The target was dihydrofolate reductase from Chitinophagaceae, with this sequence: MNQDAAHLFPFRISAIVAATRGNVIGKDNVMPWHLPADLKYFKQTTWGKPLIMGRKTFESMGGKALPGRPHIVITRQMQWSAPDVEVVHNLSDAFRAAAKYQTSEVFVTGGADIFQQAWAYLQRIYLTRIHADIEGNRYFPHIDPHEWQLIREQYHEADEKNPYAMSFQVWERKR

The starting binder was a nanobody, numbered sequentially along its chain: EVQLVESGGGLVQAGGSLRLSCVASGINISNSLLAWYRQPPGNERDWVATILDDLELYADSVKGRFTVSRDNAKNTLYLQMNSLEPEDTATYYCWDNNGKIWGQGTLVTVSS

Predicted complex (target, then binder):
Amino acid sequence: MNQDAAHLFPFRISAIVAATRGNVIGKDNVMPWHLPADLKYFKQTTWGKPLIMGRKTFESMGGKALPGRPHIVITRQMQWSAPDVEVVHNLSDAFRAAAKYQTSEVFVTGGADIFQQAWAYLQRIYLTRIHADIEGNRYFPHIDPHEWQLIREQYHEADEKNPYAMSFQVWERKR
Amino acid sequence: EVQLVESGGGLVQAGGSLRLSCVASGINISNSLLAWYRQPPGNERDWVATILDDLELYADSVKGRFTVSRDNAKNTLYLQMNSLEPEDTATYYCWDNNGKIWGQGTLVTVSS
Repeated sequence: MNQDAAHLFPFRISAIVAATRGNVIGKDNVMPWHLPADLKYFKQTTWGKPLIMGRKTFESMGGKALPGRPHIVITRQMQWSAPDVEVVHNLSDAFRAAAKYQTSEVFVTGGADIFQQAWAYLQRIYLTRIHADIEGNRYFPHIDPHEWQLIREQYHEADEKNPYAMSFQVWERKR
Repeated sequence: EVQLVESGGGLVQAGGSLRLSCVASGINISNSLLAWYRQPPGNERDWVATILDDLELYADSVKGRFTVSRDNAKNTLYLQMNSLEPEDTATYYCWDNNGKIWGQGTLVTVSS
């Protein structure tokens, strides 16, 4: 009976992220890899659902909103804008903006600071585990298996276009 | 000791109003995500409302009738319930997401 509250919002808040064996998600505002299979997985998984991210993450992904899903970008820069982006200035306002889409799921896509701020509200993590050791200075938080349960995993071999093998994992917060 | 205590429940006629309180002790709620849930007799606990900073979100069944708020100085979460209907009959619980803690509940009964 004393289970944690699982439903905090009218939508599930999920993270979607690619991280190395060492939990590296970036270096100097760029992703130091190119993995088209992960990009395809990202686009398919997030189709039709709002994305929440920091400005630096938006710019590191090419500075252009992807078709087929709303982009909500958090920045402290009051004059910053980009085409087809809703700009907000804190995480609470990002959730307010996402709520107007009447969606079942909202994706937090980074960066490290935004993942840390949202951590307590995440119910699911779509993690692409890159099976490589790559240097970086931006990290994804540790996924504690006492708090999170792996519910799905699919291995993808390295190939001509994807220099590293990866696993597409889905983690759910226990209870 | 960390504790949440709900109060303000009772018997009310349909169309009436109640204000529930949830007083926190041993934990500071100022920057926490706080929520109200309700458990109708014989049913599961359902989400009612969430407050985070100045963000207020509501279940469709209560939108426009219920208002969540907090008073950080009193370390207290509130639920103002207006235009009550018999279907609102439930035990109401508060939840503090930082502390991962429930209150003990307060019963609201709405009669015709």

All structures and binding effects described here came from computation, not from measurement.

The first mutant combined L33I, L55S and K100R. In the starting binder, which served as the initial baseline, L33 in CDR1 rested against the target's L8, F9 and Y121. L55 in CDR2 met the target's F95 and R96, and K100 in CDR3 lay near the like charge of target R173. Predicted binding was far weaker, and the mutant could not be placed reliably on the target. Losing nonpolar contact at position 55 may have contributed, but the three effects could not be separated.

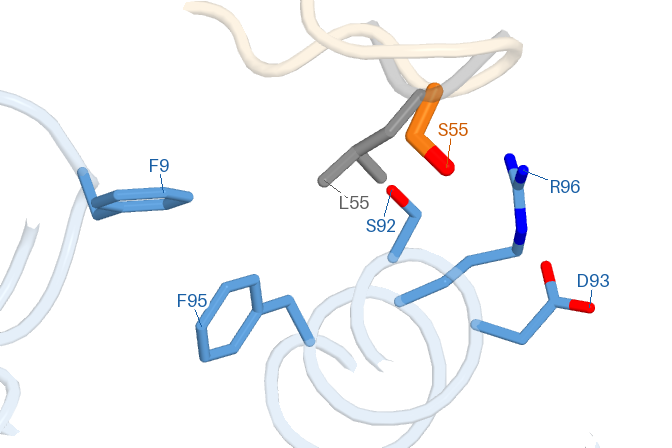
L55S is overlaid on the baseline pose near target S92, F95 and R96, with the old side chain gray, the new one orange and target residues blue. In every panel, a dashed line is a polar contact in that particular model; some don't hold up in repeat predictions, and the text doesn't count them.

L33V alone shortened the leucine that touched the target's L8, F9 and Y121. This mutant ranked worse. Of those partners, valine kept only Y121, although the binder's T50 gained contact with target L8. In this setting, the shorter side chain probably left the target's N-terminal loop less well covered.

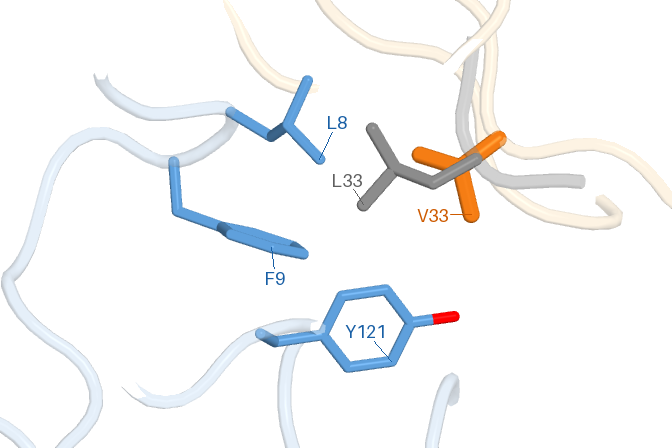
L33V is shown with target L8, F9 and Y121.

L33A, L52R and L55R replaced three leucines that together covered the target's L8, F9, F95, R96 and Y121. The modelled interface deteriorated severely, leaving no dependable binding arrangement. Alanine removed nonpolar bulk, while the arginines brought positive charge toward an aromatic patch and target R96. Either kind of change could have been costly.

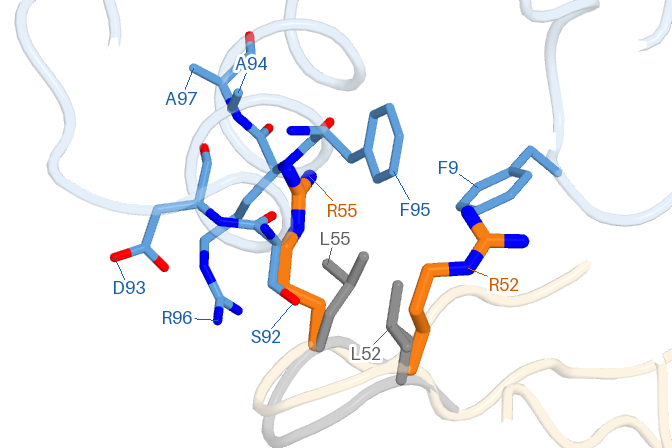
L52R and L55R are overlaid on the baseline pose near target F9, S92, F95 and R96.

The substitution L57F put an aromatic ring in CDR2, where leucine had touched the target's F9 and P10. Predicted binding was weaker. Phenylalanine retained both partners and also reached F95 on a target helix, so the contacts did not explain the decline.

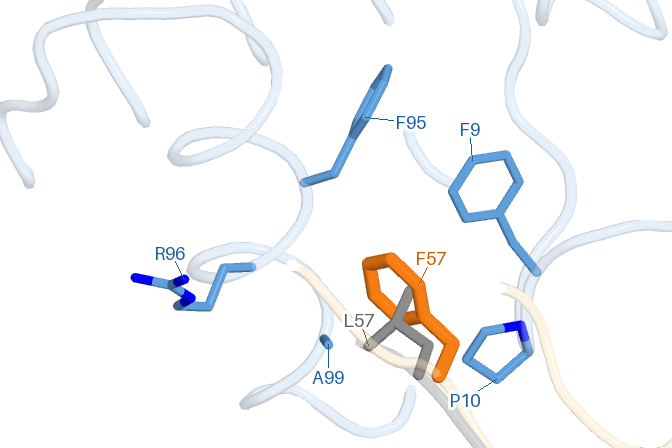
L57F is shown with target F9, P10, F95, R96 and A99.

Another mutant joined L57F with L52M and N97L. In the baseline, L57 met the target's F9 and P10, and L52 met its F95 and Y121. N97 in CDR3 touched target L8 and hydrogen-bonded to the backbone of target A120. The combination ranked far worse. M52 added the target's F9 and S92 to its partners, and F57 added F95 and A99, but L97 touched only target Y121, and the binder's W95 lost contact with target D4. A leucine side chain cannot form hydrogen bonds, which made N97L a plausible cause, though it was not tested alone.

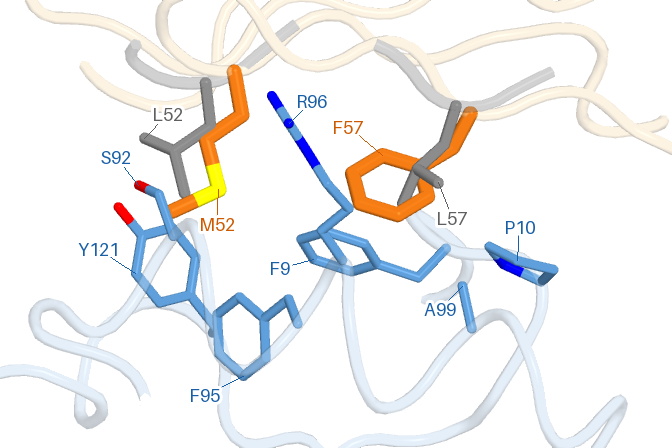
L57F and L52M are shown with target F9, P10, S92, F95, A99 and Y121.

E56T removed a negative charge from a CDR2 position that had no consistent contact with the target. The ranking was essentially unchanged, and the starting design remained the baseline. Threonine found no lasting partner either, which suggested that this position lay outside the binding surface.

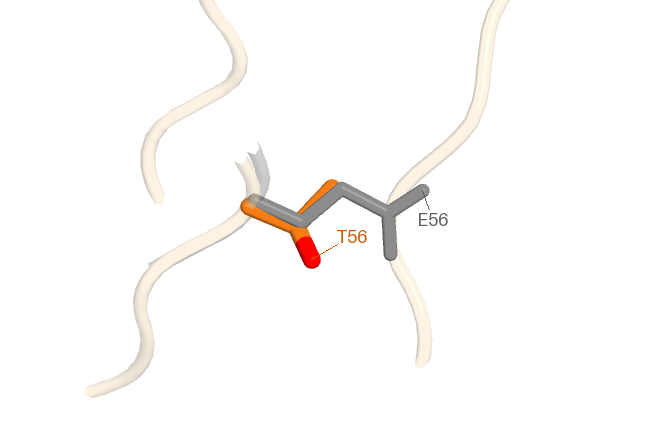
E56T is shown with no target residue close enough to draw.

T50R, L55E and L57F were introduced together in CDR2. T50 had hydrogen-bonded to the backbone of target L8, while L55 lay against the target's F95 and R96, and L57 against its F9 and P10. Predicted binding became much weaker, and no trustworthy complex emerged. Arginine may have been too long for the space beside the target loop, and glutamate may have been poorly suited to lie against an aromatic ring.

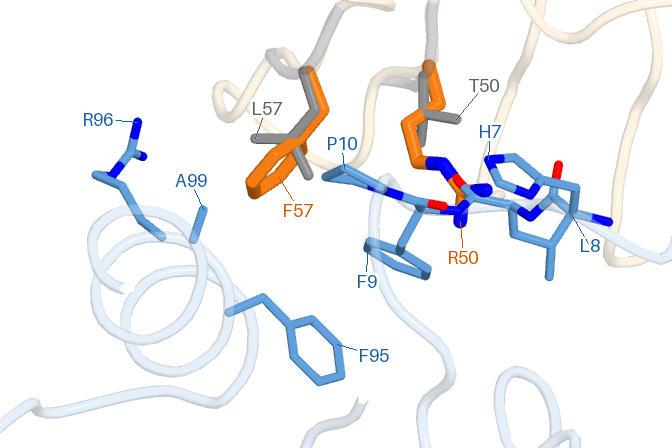
T50R and L57F are overlaid on the baseline pose near target L8, F9, P10 and F95.

The next mutant carried L33V, L52M and L57F. The original leucines had bridged the target's loop, at L8, F9 and P10, and its helical residues F95 and Y121. The modelled interface improved, and this mutant became the baseline. V33 touched only target Y121, but M52 spanned the target's F9, S92, F95 and Y121, and F57 covered its F9, P10, F95 and R96. The binder's T50 also settled against target L8, and its D53 and L55 against target S92, although binder D54 lost both its salt bridge to target R96 and its proximity to target D93.

L33V and L57F had each ranked worse alone, so the single mutants would not have foretold this result. Flexible methionine may have filled room left by the smaller valine and helped the new ring fit, but L52M was never isolated and the gain belonged to the set. The earlier mutant containing M52 and F57 differed at both 33 and 97, so neither position alone could be credited with the contrast.

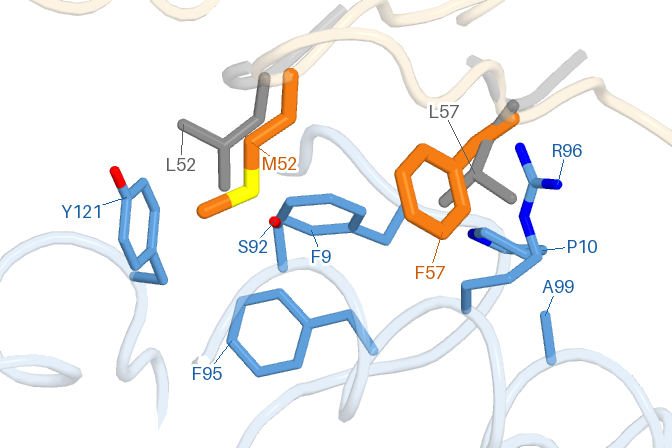
L52M and L57F are shown with target F9, P10, S92, F95, R96 and Y121.

On this baseline, L55V shortened a leucine that now touched the target's S92, D93 and R96. Predicted binding was stronger, and the substitution was carried forward. Valine kept target S92 and R96 while giving up D93, and the binder's D54 again lay near that like charge. The contacts offered no clear explanation, although a compact side chain may have sat more easily against this polar stretch of helix.

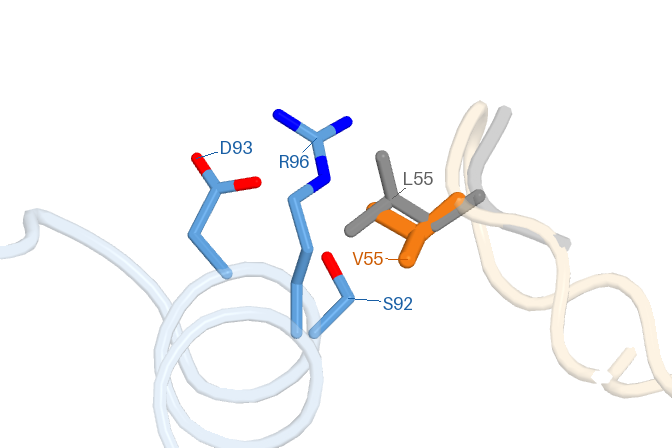
L55V is shown with target S92, D93 and R96.

T50V, V55A and W95R were then tried together. T50 had touched target L8 and bonded to its backbone, V55 had met target S92 and R96, and W95 in CDR3 had rested on target D4 and A5. The mutant ranked far worse than the baseline. V50 touched target L8 and F9 without the hydrogen bond, A55 kept only target R96, and R95 merely grazed target N2, D4 and A5. In the binder's framework, Y37 lost contact with target A5, and W102 lost its bond to the backbone of target Q3. The pattern suggested a loosened hold on the target's N-terminus, though no single substitution could be blamed.

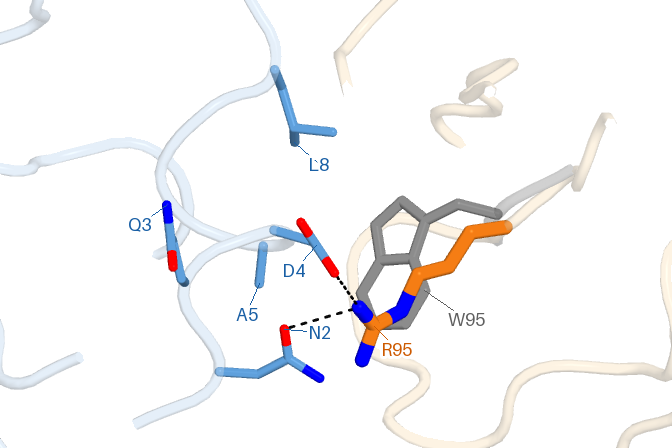
W95R is shown with target N2, Q3, D4, A5 and L8.

In the mutant carrying M52F, Y58W and K100R, the replaced methionine had lain among the target's F9, L91, S92, F95 and Y121. Binder Y58 and K100 had only brushed target P10 and D4, respectively. Predicted binding stayed about the same, and the baseline was retained. F52 kept all of methionine's partners, while W58 and R100 made no persistent contact. Position 52 thus appeared to accept either large nonpolar side chain.

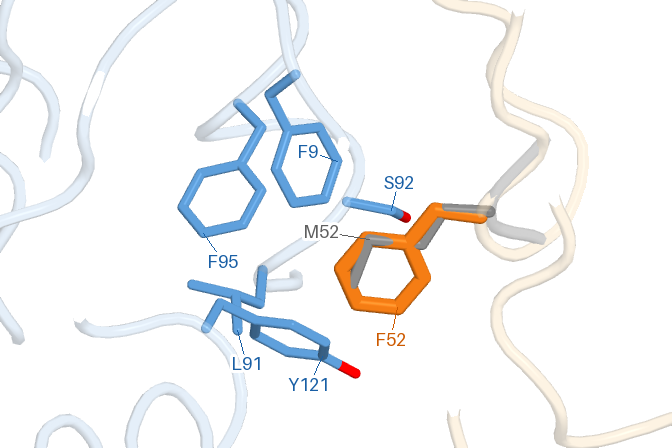
M52F is shown with target F9, L91, S92, F95 and Y121.

Y58L exchanged the CDR2 tyrosine that lightly touched target P10 for a smaller, aliphatic residue. The mutant ranked about level with the baseline and was not adopted. Leucine, like tryptophan before it, had no regular target partner, implying that the glancing contact contributed little.

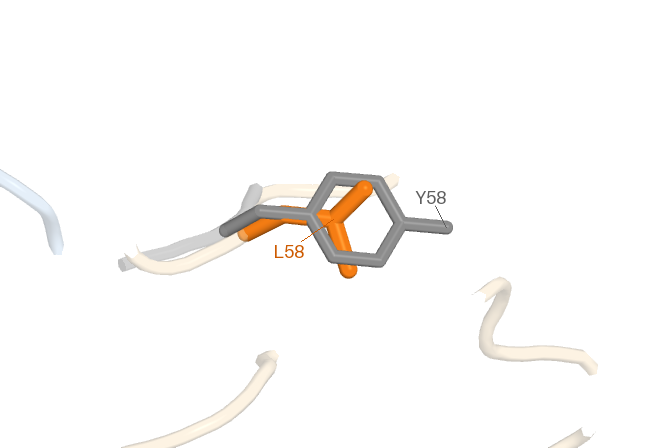
Y58L is shown with no target residue in drawing range.

D53W replaced a CDR2 aspartate that sat against target S92 and hydrogen-bonded to it. The modelled interface deteriorated. Despite its size, tryptophan made only marginal contact with that serine, and the hydrogen bond disappeared. A short side chain able to accept a bond from a hydroxyl probably suited this site better than a broad ring.

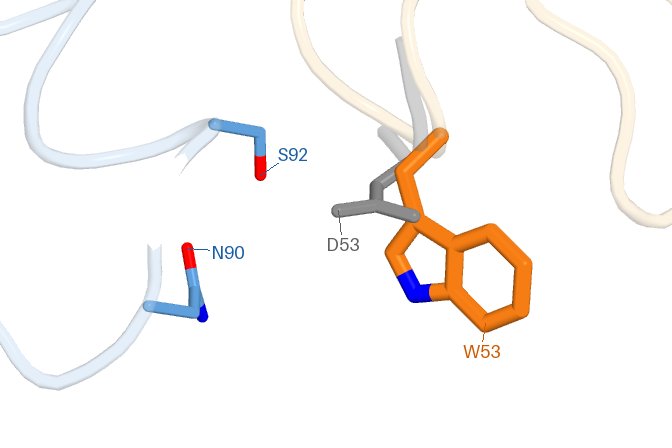
D53W is shown with target N90 and S92.

F57E introduced a carboxylate in place of the ring that contacted the target's F9, P10, F95 and R96. Predicted binding was far weaker, and the binder's position on the target became uncertain. Any attraction to target R96 was presumably too small to repay the loss of the ring and the cost of placing a charge among nonpolar residues.

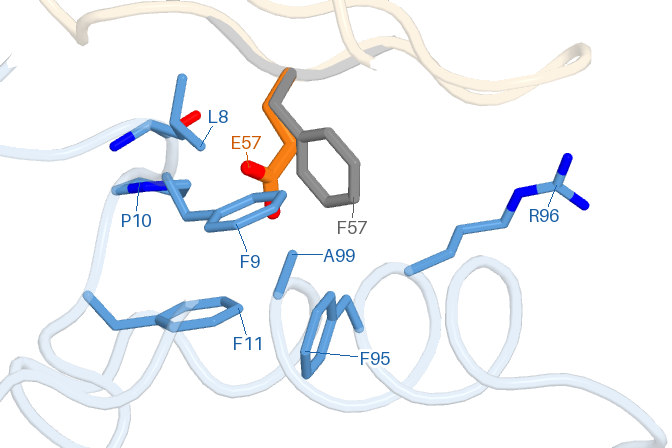
F57E is overlaid on the baseline pose near target F9, P10, F95 and R96.

V33Y enlarged the CDR1 valine that leaned on target Y121. This mutant ranked much worse. Tyrosine still touched the same residue, and the only other change was that binder D54 no longer lay near target D93. The contacts did not account for so large a decline, but the ring may have been too bulky for the available space.

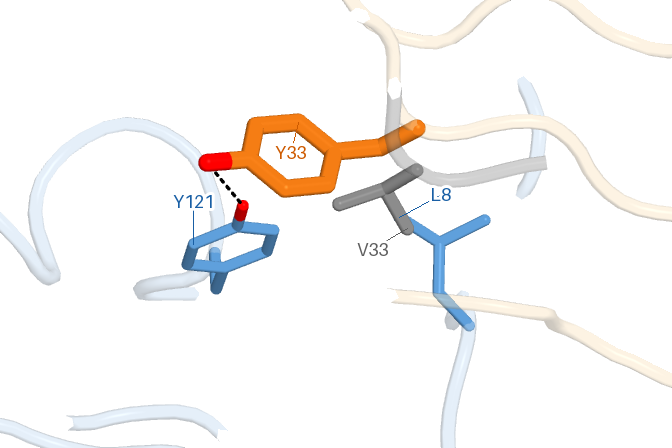
V33Y is shown with target L8 and Y121.

D54N neutralized a CDR2 aspartate that, in the current baseline, formed a salt bridge with target R96 while lying near the negative charge of target D93. There was little change in predicted binding, so the baseline stood. Asparagine only skimmed target R96. Removing an attraction and a repulsion together may have left the balance nearly even.

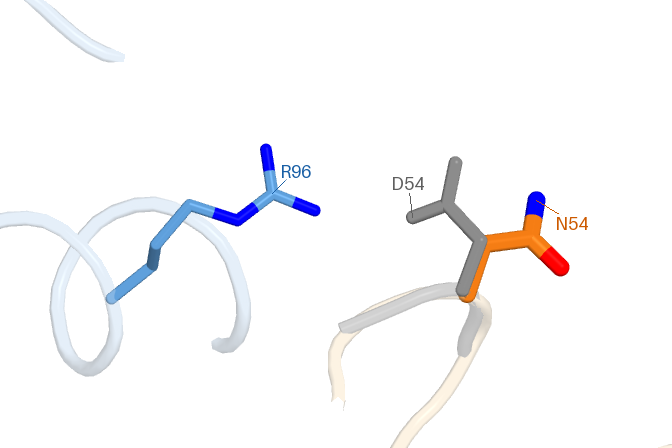
D54N is shown with target R96.

V33S placed a small polar residue where valine had made nonpolar contact with target Y121. The result was a worse ranking. Serine kept the contact and even added a hydrogen bond to that tyrosine. The bond probably did not compensate for lost nonpolar surface and for taking a hydroxyl out of water.

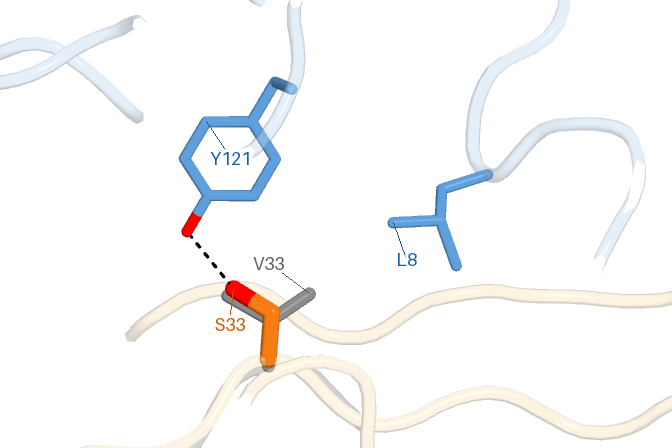
V33S is shown with target L8 and Y121.

The best design overall carried L33V, L52M, L55V and L57F. It ranked far better than the starting nanobody, and its interface was predicted with confidence.

Its sequence was: EVQLVESGGGLVQAGGSLRLSCVASGINISNSVLAWYRQPPGNERDWVATIMDDVEFYADSVKGRFTVSRDNAKNTLYLQMNSLEPEDTATYYCWDNNGKIWGQGTLVTVSS

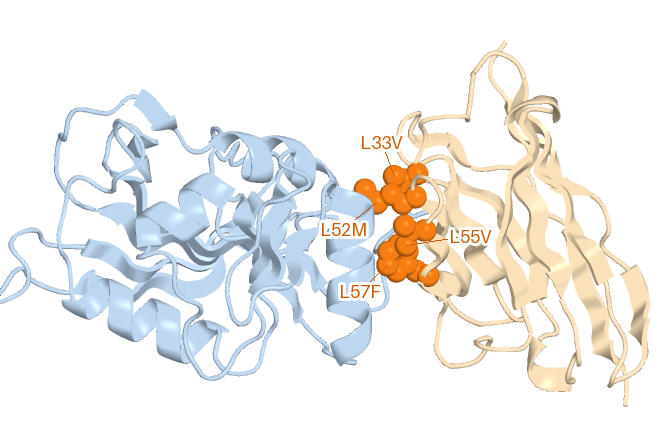
The final complex is shown with the target pale blue, the binder pale orange and the side chains that differ from the start as orange spheres.

The predictions favored a binder that covered the nonpolar patch formed by the target's F9, P10, F95 and Y121 with side chains fitted as a group. That meant methionine or phenylalanine at binder position 52, phenylalanine at 57 and a small nonpolar valine at 33, although the latter two substitutions were unfavorable on their own. Along the target helix, valine was preferred to leucine at binder position 55, and a hydrogen-bonding aspartate to tryptophan at 53. The favored design also held the target's N-terminal loop through binder Y37, W47, T50, W95, N97 and W102, using aromatic surfaces and hydrogen bonds to the target backbone, though none of these positions was tested singly.

The predictions disfavored a negative charge at binder position 57, a bulky or polar residue at 33, and combinations that put charges into the nonpolar patch or removed hydrogen bonds to the target backbone. They were largely indifferent to the substitutions tried at binder positions 54, 56 and 58.